Interviewer: The target is a DUF2190 family protein, with this sequence: MMGFQNKVNLQQAPAIAGDFASANPVISRLAGEGALVAGADGVTVGLFAWVSGKLVSNAGSGAPAGFIHRENQAAITTWLADSSNLIPKGRPVTVHVAGDFWAKTLTNATTGQKVFASTTTGEIKTDAAGATVTGYVETAWKVASDASAGELIKITTWGV

The starting design is a 72-residue minibinder: GPQLLVWYDLQRLGKNSNRYRAFVDIENIETGKTEPFEVHFRTRRRGVPYRRLRRIVRRIIQDLIRIVRPQL

Backbone model:
């Protein structure tokens, strides 16, 4: 049985956007009755989102309702992680108001910075607390790892 | 900010588990609007006394309130 690599199973799978980044607490919004569901354009995981009624969207105004975690346990490795980050219209969506996640940053990121969310896409930039970032709103998340633009960072509501 | 009432319950997720779930309702007393949340956390050890779990849950809820207060 040549060519199998048993050592890889001792390593954590590479992170992907929207994955949990730690064992710290997670908190999600509930809908009261029924479920929060993806709105007309669907909801992309690994990004911020807003809620109107029971509809979830990656676009909105004001502080985001929360972050969209990638929920399925793909007991599946990263080579399968690329395909569908879109939750289609009408499907249930979990919106996290707190937790530690992996997320892609559009800017160089330094631990301790604040996480900002695009009001049109839910994508992430980082900057100092209180900064003005055009098209973005400051979130409750802080950066918990250093990275270059385009890379994954840990984001946290709990602390570094 | 508004006066809030907080209700929660606490469940251990399975026999001999170190994982917990709390359902939390936060009511804005001035409007009567209630927002429901679900909390998941774990402890390092199993068998943590209820007194300590209560302290953990209350601290998590205080942080939740700080995060969501602008939306309540």
């Amino acid at each position: 049985m040549m060519g199998f690599q048993n050592k890889v199973n001792l390593q954590q799978a590479p992170a992907i956007a929207g994955d949990f980044a730690s064992a710290n607490p997670v908190i999600s919004r509930l809908a009261g009755e029924g479920a929060l569901v993806a709105g007309a354009d669907g909801v992309t995981v690994g990004l911020f989102a807003w809620v109107s009624g029971k509809l979830v969207s990656n676009a909105g105004s004001g502080a985001p309702a929360g972050f969209i975690h990638r929920e399925n346990q793909a007991a599946i490795t990263t080579w399968l992680a690329d395909s569908s980050n879109l939750i289609p219209k009408g499907r249930p969506v979990t919106v996290h108001v707190a937790g530690d996640f992996w997320a892609k940053t559009l800017t160089n990121a330094t631990t301790g910075q604040k996480v900002f969310a695009s009001t049109t896409t839910g994508e992430i930039k980082t900057d100092a607390a209180g900064a003005t970032v055009t098209g973005y709103v400051e979130t409750a998340w802080k950066v918990a790892s250093d990275a270059s633009a385009g890379e994954l960072i840990k984001i946290t509501t709990w602390g570094v | 900010g508004p006066q809030l009432l907080v209700w929660y319950d606490l469940q251990r997720l399975g026999k001999n588990s170190n994982r917990y779930r709390a359902f939390v309702d936060i009511e804005n007393i001035e409007t009567g609007k209630t927002e429901p949340f679900e909390v998941h956390f774990r402890t390092r050890r199993r068998g943590v006394p209820y007194r300590r779990l209560r302290r953990i849950v209350r601290r998590i809820i205080q942080d939740l309130i700080r995060i969501v207060r602008p939306q309540l």

Where does it sit on the target?

Designer: Its third strand pairs, backbone to backbone, with the target's Val26, Ser28 and Leu30. Its helix covers a neighbouring, mostly nonpolar surface that includes the target's Pro25, Ile27, Val97, Ala140, Thr157 and Trp158. Every structure and binding outcome here is computed, not measured.

Interviewer: Call the best design so far the template. Is predicted binding better after L64Y, or not?

Designer: Not. It's far worse. Leu64, on the binder's helix, rests against the target's Ile27, and with tyrosine no reliable complex emerges. The larger ring probably doesn't fit the space that leucine fills.

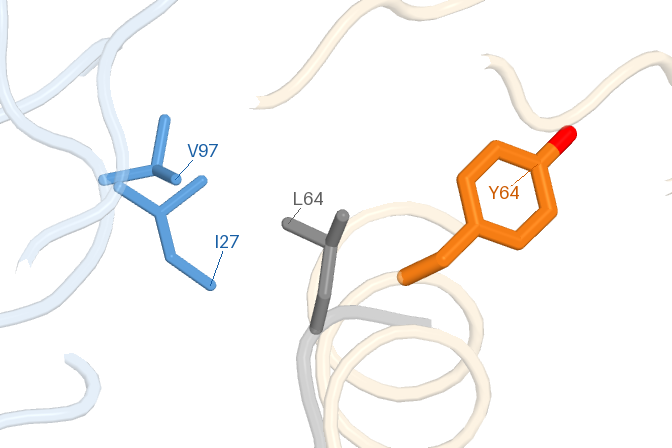
L64Y laid onto the template's pose, with the old side chain gray, the new one orange, and the target's Ile27 and Val97 blue. The close-ups each come from a single predicted structure, whose polar contacts are dashed; the description keeps to bonds found in a majority of the models.

Interviewer: Do I60M, V68S and Q71E together favour binding or disfavour it?

Designer: They strongly disfavour it, by prediction. On the binder's helix, Met60 keeps the target's Ile27 but loses its Pro25, and Ser68 gives up the target's Val97. Glu71 lacks the glutamine's hydrogen bonds to the target's Arg29 and Pro64 backbone. The binder shifts and trades other contacts too, so no single edit can be blamed.

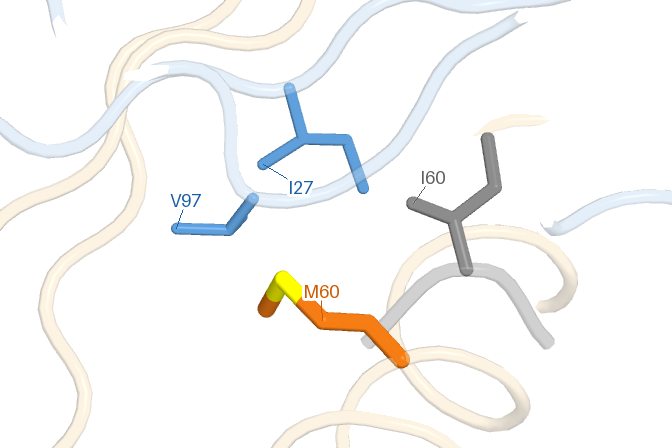
I60M by the target's Ile27 and Val97, with the old binder laid onto the new pose.

Interviewer: Would L64E be a gain or a loss for binding?

Designer: A large predicted loss. Leucine's contact with the target's Ile27 gives way to no dependable pose at all. Burying a carboxylate against a nonpolar side chain is costly, which is the likely reason.

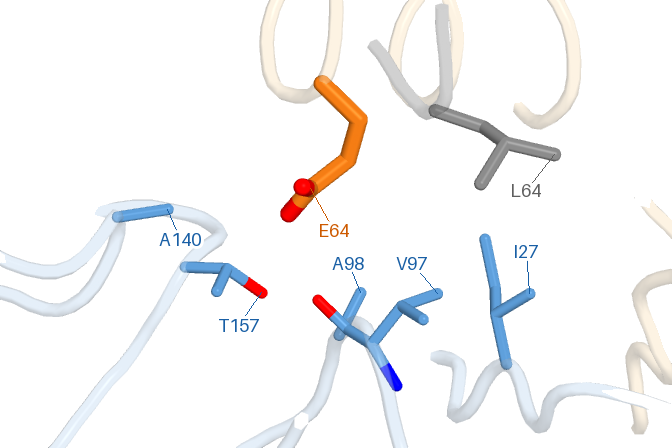
L64E laid onto the template's pose, among the target's Ile27, Val97, Ala98, Ala140 and Thr157.

Interviewer: Can you tell me whether E38H damages the interface?

Designer: Yes, predicted binding suffers badly. Glu38, on the binder's pairing strand, makes a backbone hydrogen bond with the target's Ser28 and leans on its Leu30. With histidine, the binder's placement becomes uncertain. Histidine could make the same backbone bond, so the contacts don't explain this.

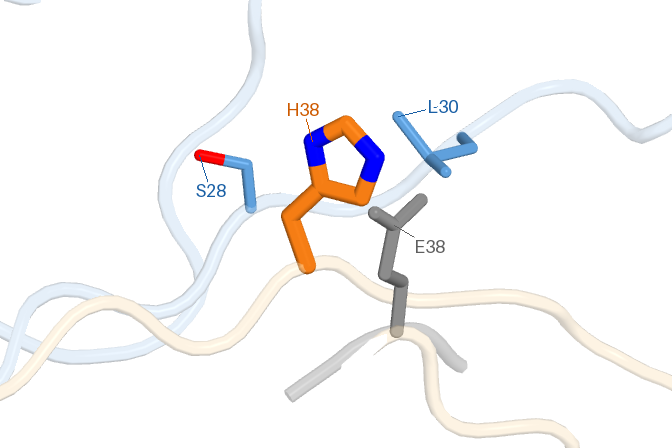
E38H beside the target's Ser28 and Leu30.

Interviewer: Relative to the template, is the I67T variant a tighter or a looser binder?

Designer: Much looser, as modelled. The binder's Ile67 lies against the target's Ala140 and Thr157, while the variant finds no convincing pose. Threonine is smaller and more polar, so it presumably covers that patch poorly.

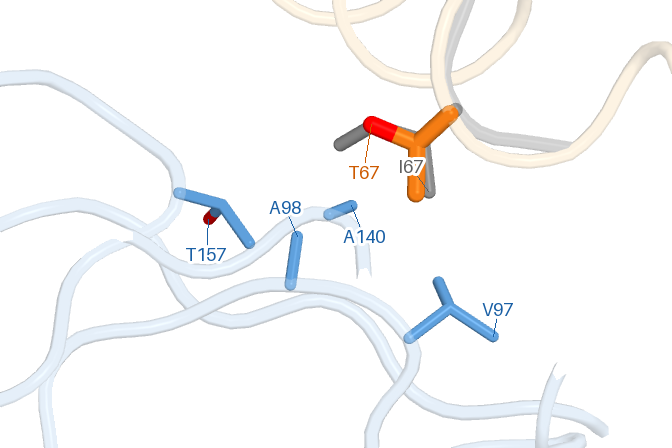
I67T laid onto the template's pose, near the target's Val97, Ala98, Ala140 and Thr157.

Interviewer: Is binding better after E38R, H40P and R42S?

Designer: No, it's predicted to be far worse. The original strand residues meet the target's Ser28, Leu30, Val26 and Ala23, and the variant can't be placed reliably. Proline has no backbone NH and may break the pairing with the target's Val26, though the other edits could contribute.

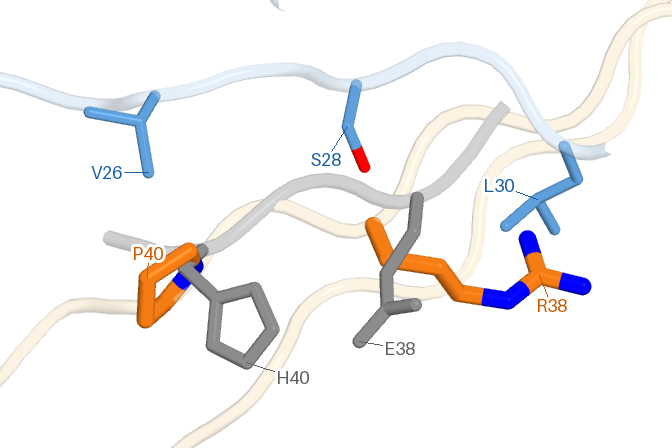
E38R and H40P laid onto the template's pose, along the target's Val26, Ser28 and Leu30.

Interviewer: Do P36T, V39I and H40R favour binding or disfavour it?

Designer: They favour it in the prediction, and this variant becomes the template. These strand positions keep their partners on the target: Leu30 for threonine, Ile27 for isoleucine and Val26 for arginine. The binder's Glu35 also gains a salt bridge with the target's Arg29. Threonine generally suits a strand better than proline, which may help, but the credit belongs to the set.

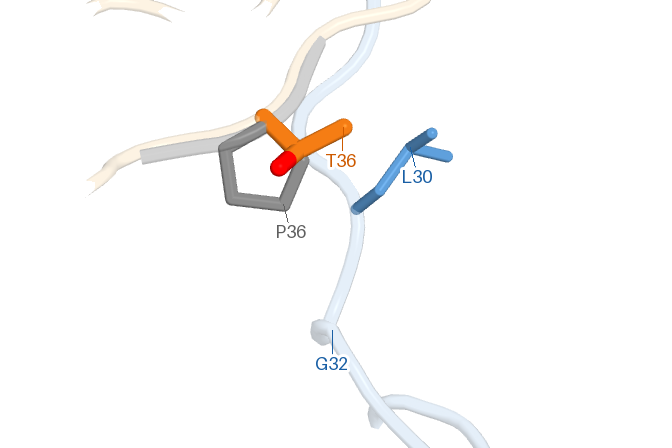
P36T next to the target's Leu30 and Gly32.

Interviewer: Would F41W, R42V and R66H be a gain or a loss?

Designer: Neither one; computed binding is about the same, so the template stays. On the binder's strand, Trp41 meets the target's Pro25 as phenylalanine does, and Val42 keeps the target's Ala23 while adding its Ser22. On the helix, His66 loses arginine's faint touch on the target's Thr157. The pose moves without evident benefit.

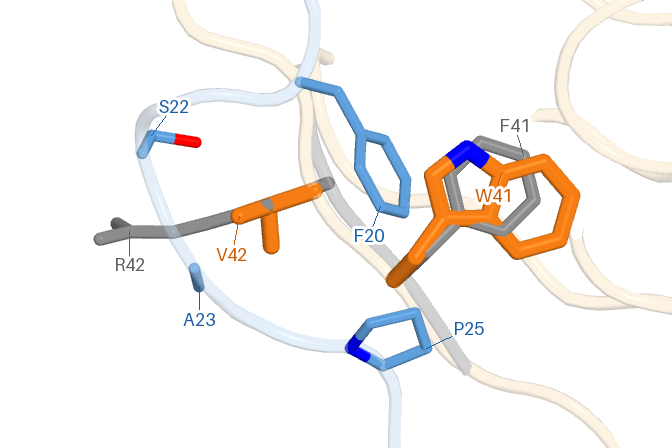
R42V and F41W by the target's Phe20, Ser22, Ala23 and Pro25, with the old binder laid onto the new pose.

Interviewer: Does Q3P damage the interface?

Designer: No, binding is expected to hold about level, and the edit isn't kept. Position 3 is in a binder loop, where neither residue makes lasting contact with the target.

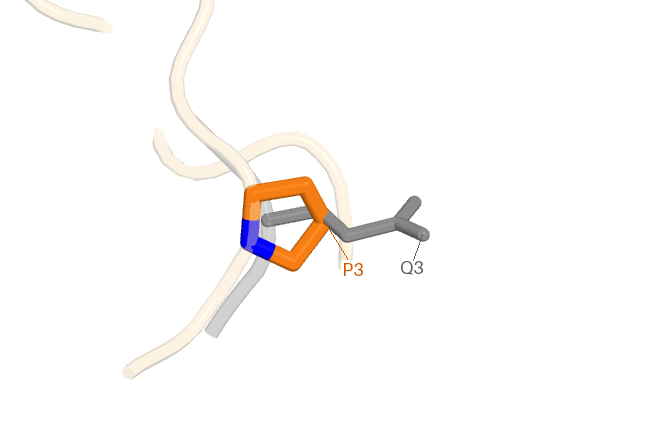
Q3P, with no target residue close enough to draw.

Interviewer: Is the F23V variant tighter or looser than the template?

Designer: Tighter, by prediction, and it's carried forward. Phe23, on the binder's second strand, presses on the target's Leu30, which valine only grazes. The pose shifts, giving the binder's Arg52 a salt bridge with the target's Asp19 and bringing the binder's Ile56 against the target's Phe20. Removing the ring may let the binder settle more comfortably.

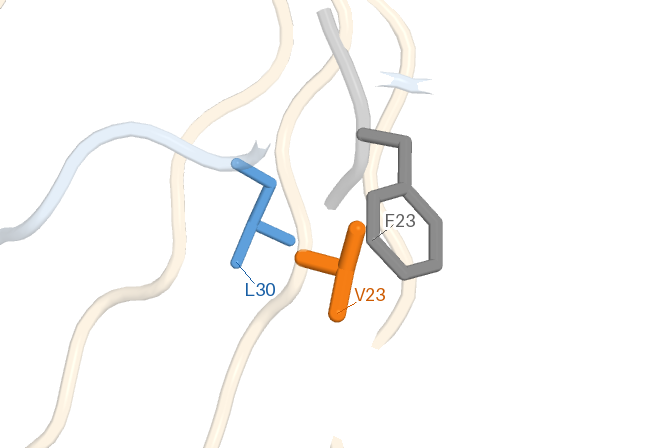
F23V near the target's Leu30.

Interviewer: Is binding better after F37Y, or not?

Designer: Not. It's computed to be worse. Either ring reaches from the pairing strand to the target's Ile27, Arg29 and Val97. With tyrosine, though, the binder moves, losing the target's Asp19 and Phe20, and its Gln71 no longer bonds to the target's Arg29. The added hydroxyl may be awkward in this largely nonpolar spot.

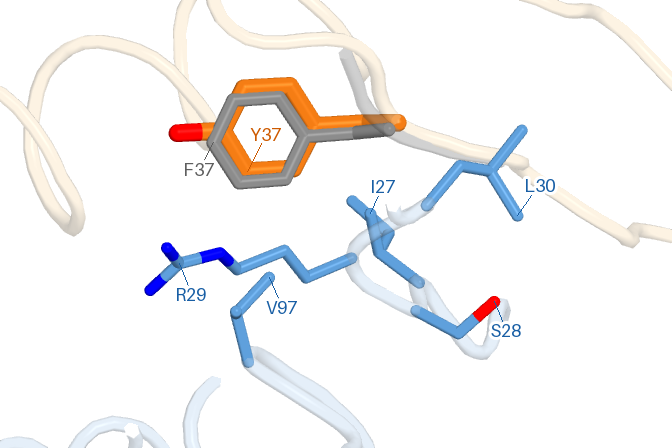
F37Y among the target's Ile27, Arg29 and Val97.

Interviewer: Does W7K favour binding or disfavour it?

Designer: It favours predicted binding, and joins the template. Neither tryptophan nor lysine, on the binder's first strand, steadily touches the target, and the salt bridge from the binder's Arg52 to the target's Asp19 disappears. The contacts don't account for the improvement.

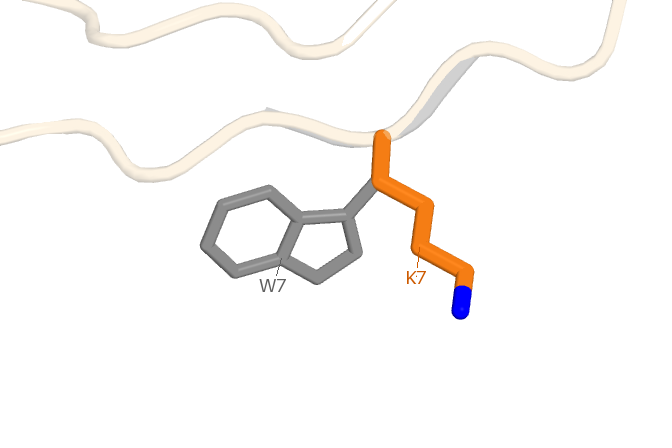
W7K, with no target residue near enough to show.

Interviewer: Would R21Y, E35D and I67T be a gain or a loss?

Designer: A large loss, as modelled, with no trustworthy pose. In the template, the binder's Arg21 brushes the target's Leu30, its Glu35 pairs with the target's Arg29, and its Ile67 covers the target's Ala140 and Thr157. I67T alone is very harmful in the starting design and may suffice here, so the other edits can't be judged.

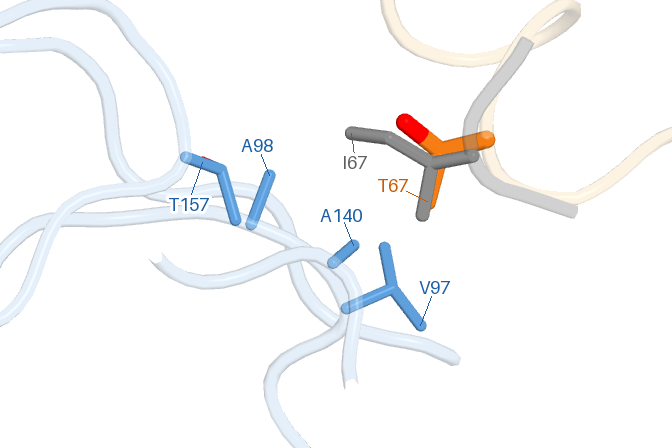
I67T by the target's Val97, Ala98, Ala140 and Thr157.

Interviewer: Can you tell me whether L64I damages the interface?

Designer: Yes, binding is expected to suffer greatly. Isoleucine still reaches the target's Ile27, but the pose changes: the binder's Ile39 leaves that residue, while its Val23 closes on the target's Leu30. Isoleucine branches nearer the backbone than leucine. Taken with tyrosine and glutamate, that suggests this position needs leucine's shape as well as its nonpolar character.

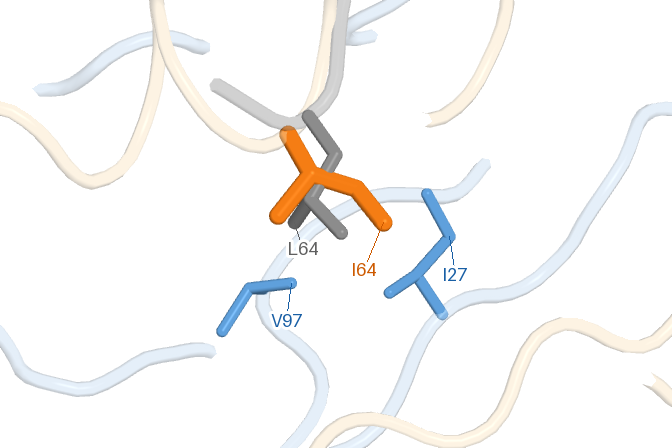
L64I beside the target's Ile27 and Val97.

Interviewer: With T36L, E38R and F41I, is the variant tighter or looser?

Designer: Looser, in the prediction. The binder's Leu36 and Arg38 keep the backbone bonds to the target's Leu30 and Ser28. Its Ile41, however, loses phenylalanine's contact with the target's Pro25 and only skims the target's Ser22. The missing ring could matter, as could the charge reversal at 38; this variant doesn't separate them.

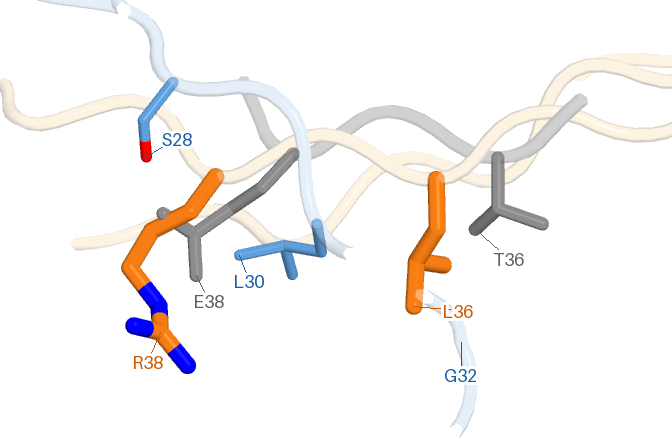
E38R and T36L along the target's Ser28, Leu30 and Gly32.

Interviewer: Is binding better after R40I, I67M and Q71Y?

Designer: No, the prediction is far worse. The binder's Ile40 still pairs with the target's Val26. Its Met67 keeps the target's Thr157 but trades Ala140 for Ala98 and Trp158. The binder's Tyr71 rests on the target's Ala63 without glutamine's hydrogen bonds, and the binder's Val68 leaves the target's Val97. I suspect the helix edits, though none is isolated.

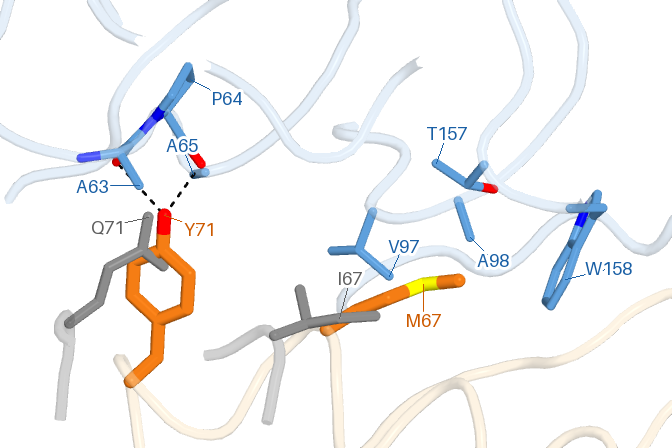
I67M and Q71Y near the target's Ala63, Pro64, Val97, Ala98, Thr157 and Trp158.

Interviewer: Does Q71H favour binding or disfavour it?

Designer: Disfavours it, as computed. The binder's Gln71 hydrogen-bonds to the target's Arg29 and to the target backbone at Ala63 and Pro64. Histidine touches that alanine but keeps only the proline bond. The binder shifts, and its Arg44 meets the target's Ala21. Glutamine's flexible amide, both donor and acceptor, seems the better match.

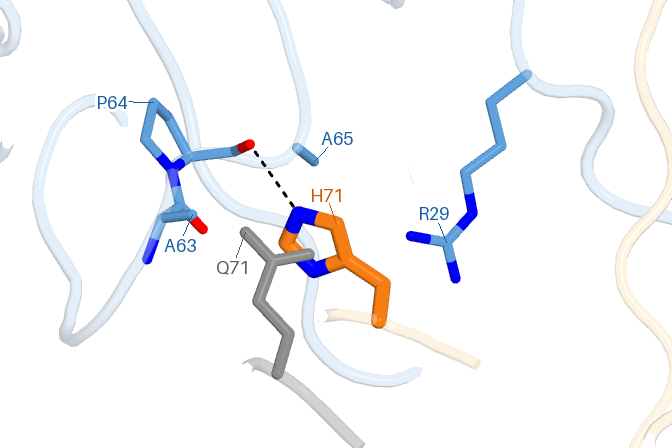
Q71H among the target's Arg29, Ala63, Pro64 and Ala65.

Interviewer: Would R40P be a gain or a loss?

Designer: A large predicted loss. The backbone bond to the target's Val26 dwindles to a light touch, probably because proline can't donate a hydrogen bond and distorts strands. The binder's Phe41 also leaves the target's Pro25. New backbone bonds to the target's Ala21 and Asp19, and a salt bridge to that aspartate, don't compensate.

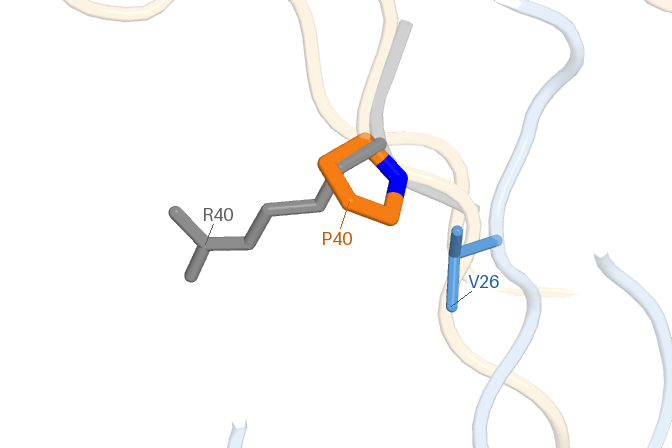
R40P by the target's Val26, with the old binder laid onto the new pose.

Interviewer: Which design is best overall?

Designer: The one carrying P36T, V39I, H40R, F23V and W7K. It is predicted to bind far better than the start, with a confidently modelled interface. Its sequence is: GPQLLVKYDLQRLGKNSNRYRAVVDIENIETGKTETFEIRFRTRRRGVPYRRLRRIVRRIIQDLIRIVRPQL

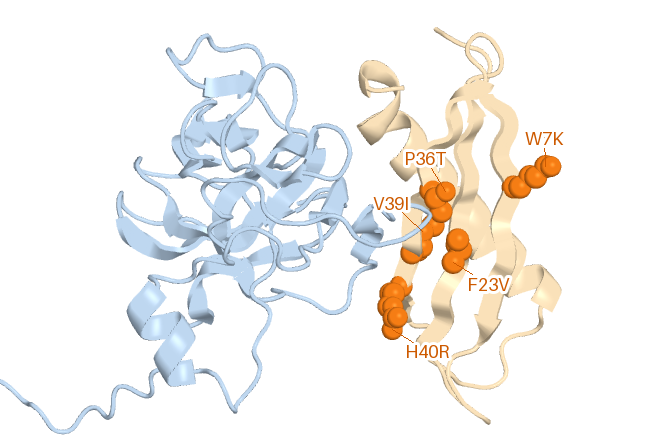
The whole final complex, with the target pale blue, the binder pale orange and the side chains that differ from the start as orange spheres.

Interviewer: So what does this target want from a binder?

Designer: The predictions favour a regular strand whose positions 36, 38 and 40 pair with the target's Leu30, Ser28 and Val26. Along it, the best design has Glu35 facing the target's Arg29, glutamate at 38, nonpolar Phe37 and Ile39 over the target's Ile27, and an aromatic ring at 41 on the target's Pro25.

On the binder's helix, they favour Leu64 against the target's Ile27, Ile67 against the target's Ala140 and Thr157, and Gln71 for hydrogen bonds. The binder's Ile60, Asp63 and Val68 complete that face. Elsewhere on the binder, valine is preferred to phenylalanine at 23, and lysine to tryptophan at 7.

They argue against proline at binder position 40, histidine at 38 or 71, threonine at 67, and added bulk or charge at 64. Even edits as conservative as L64I and F37Y weaken predicted binding, so the nonpolar centre appears to need a close match in shape.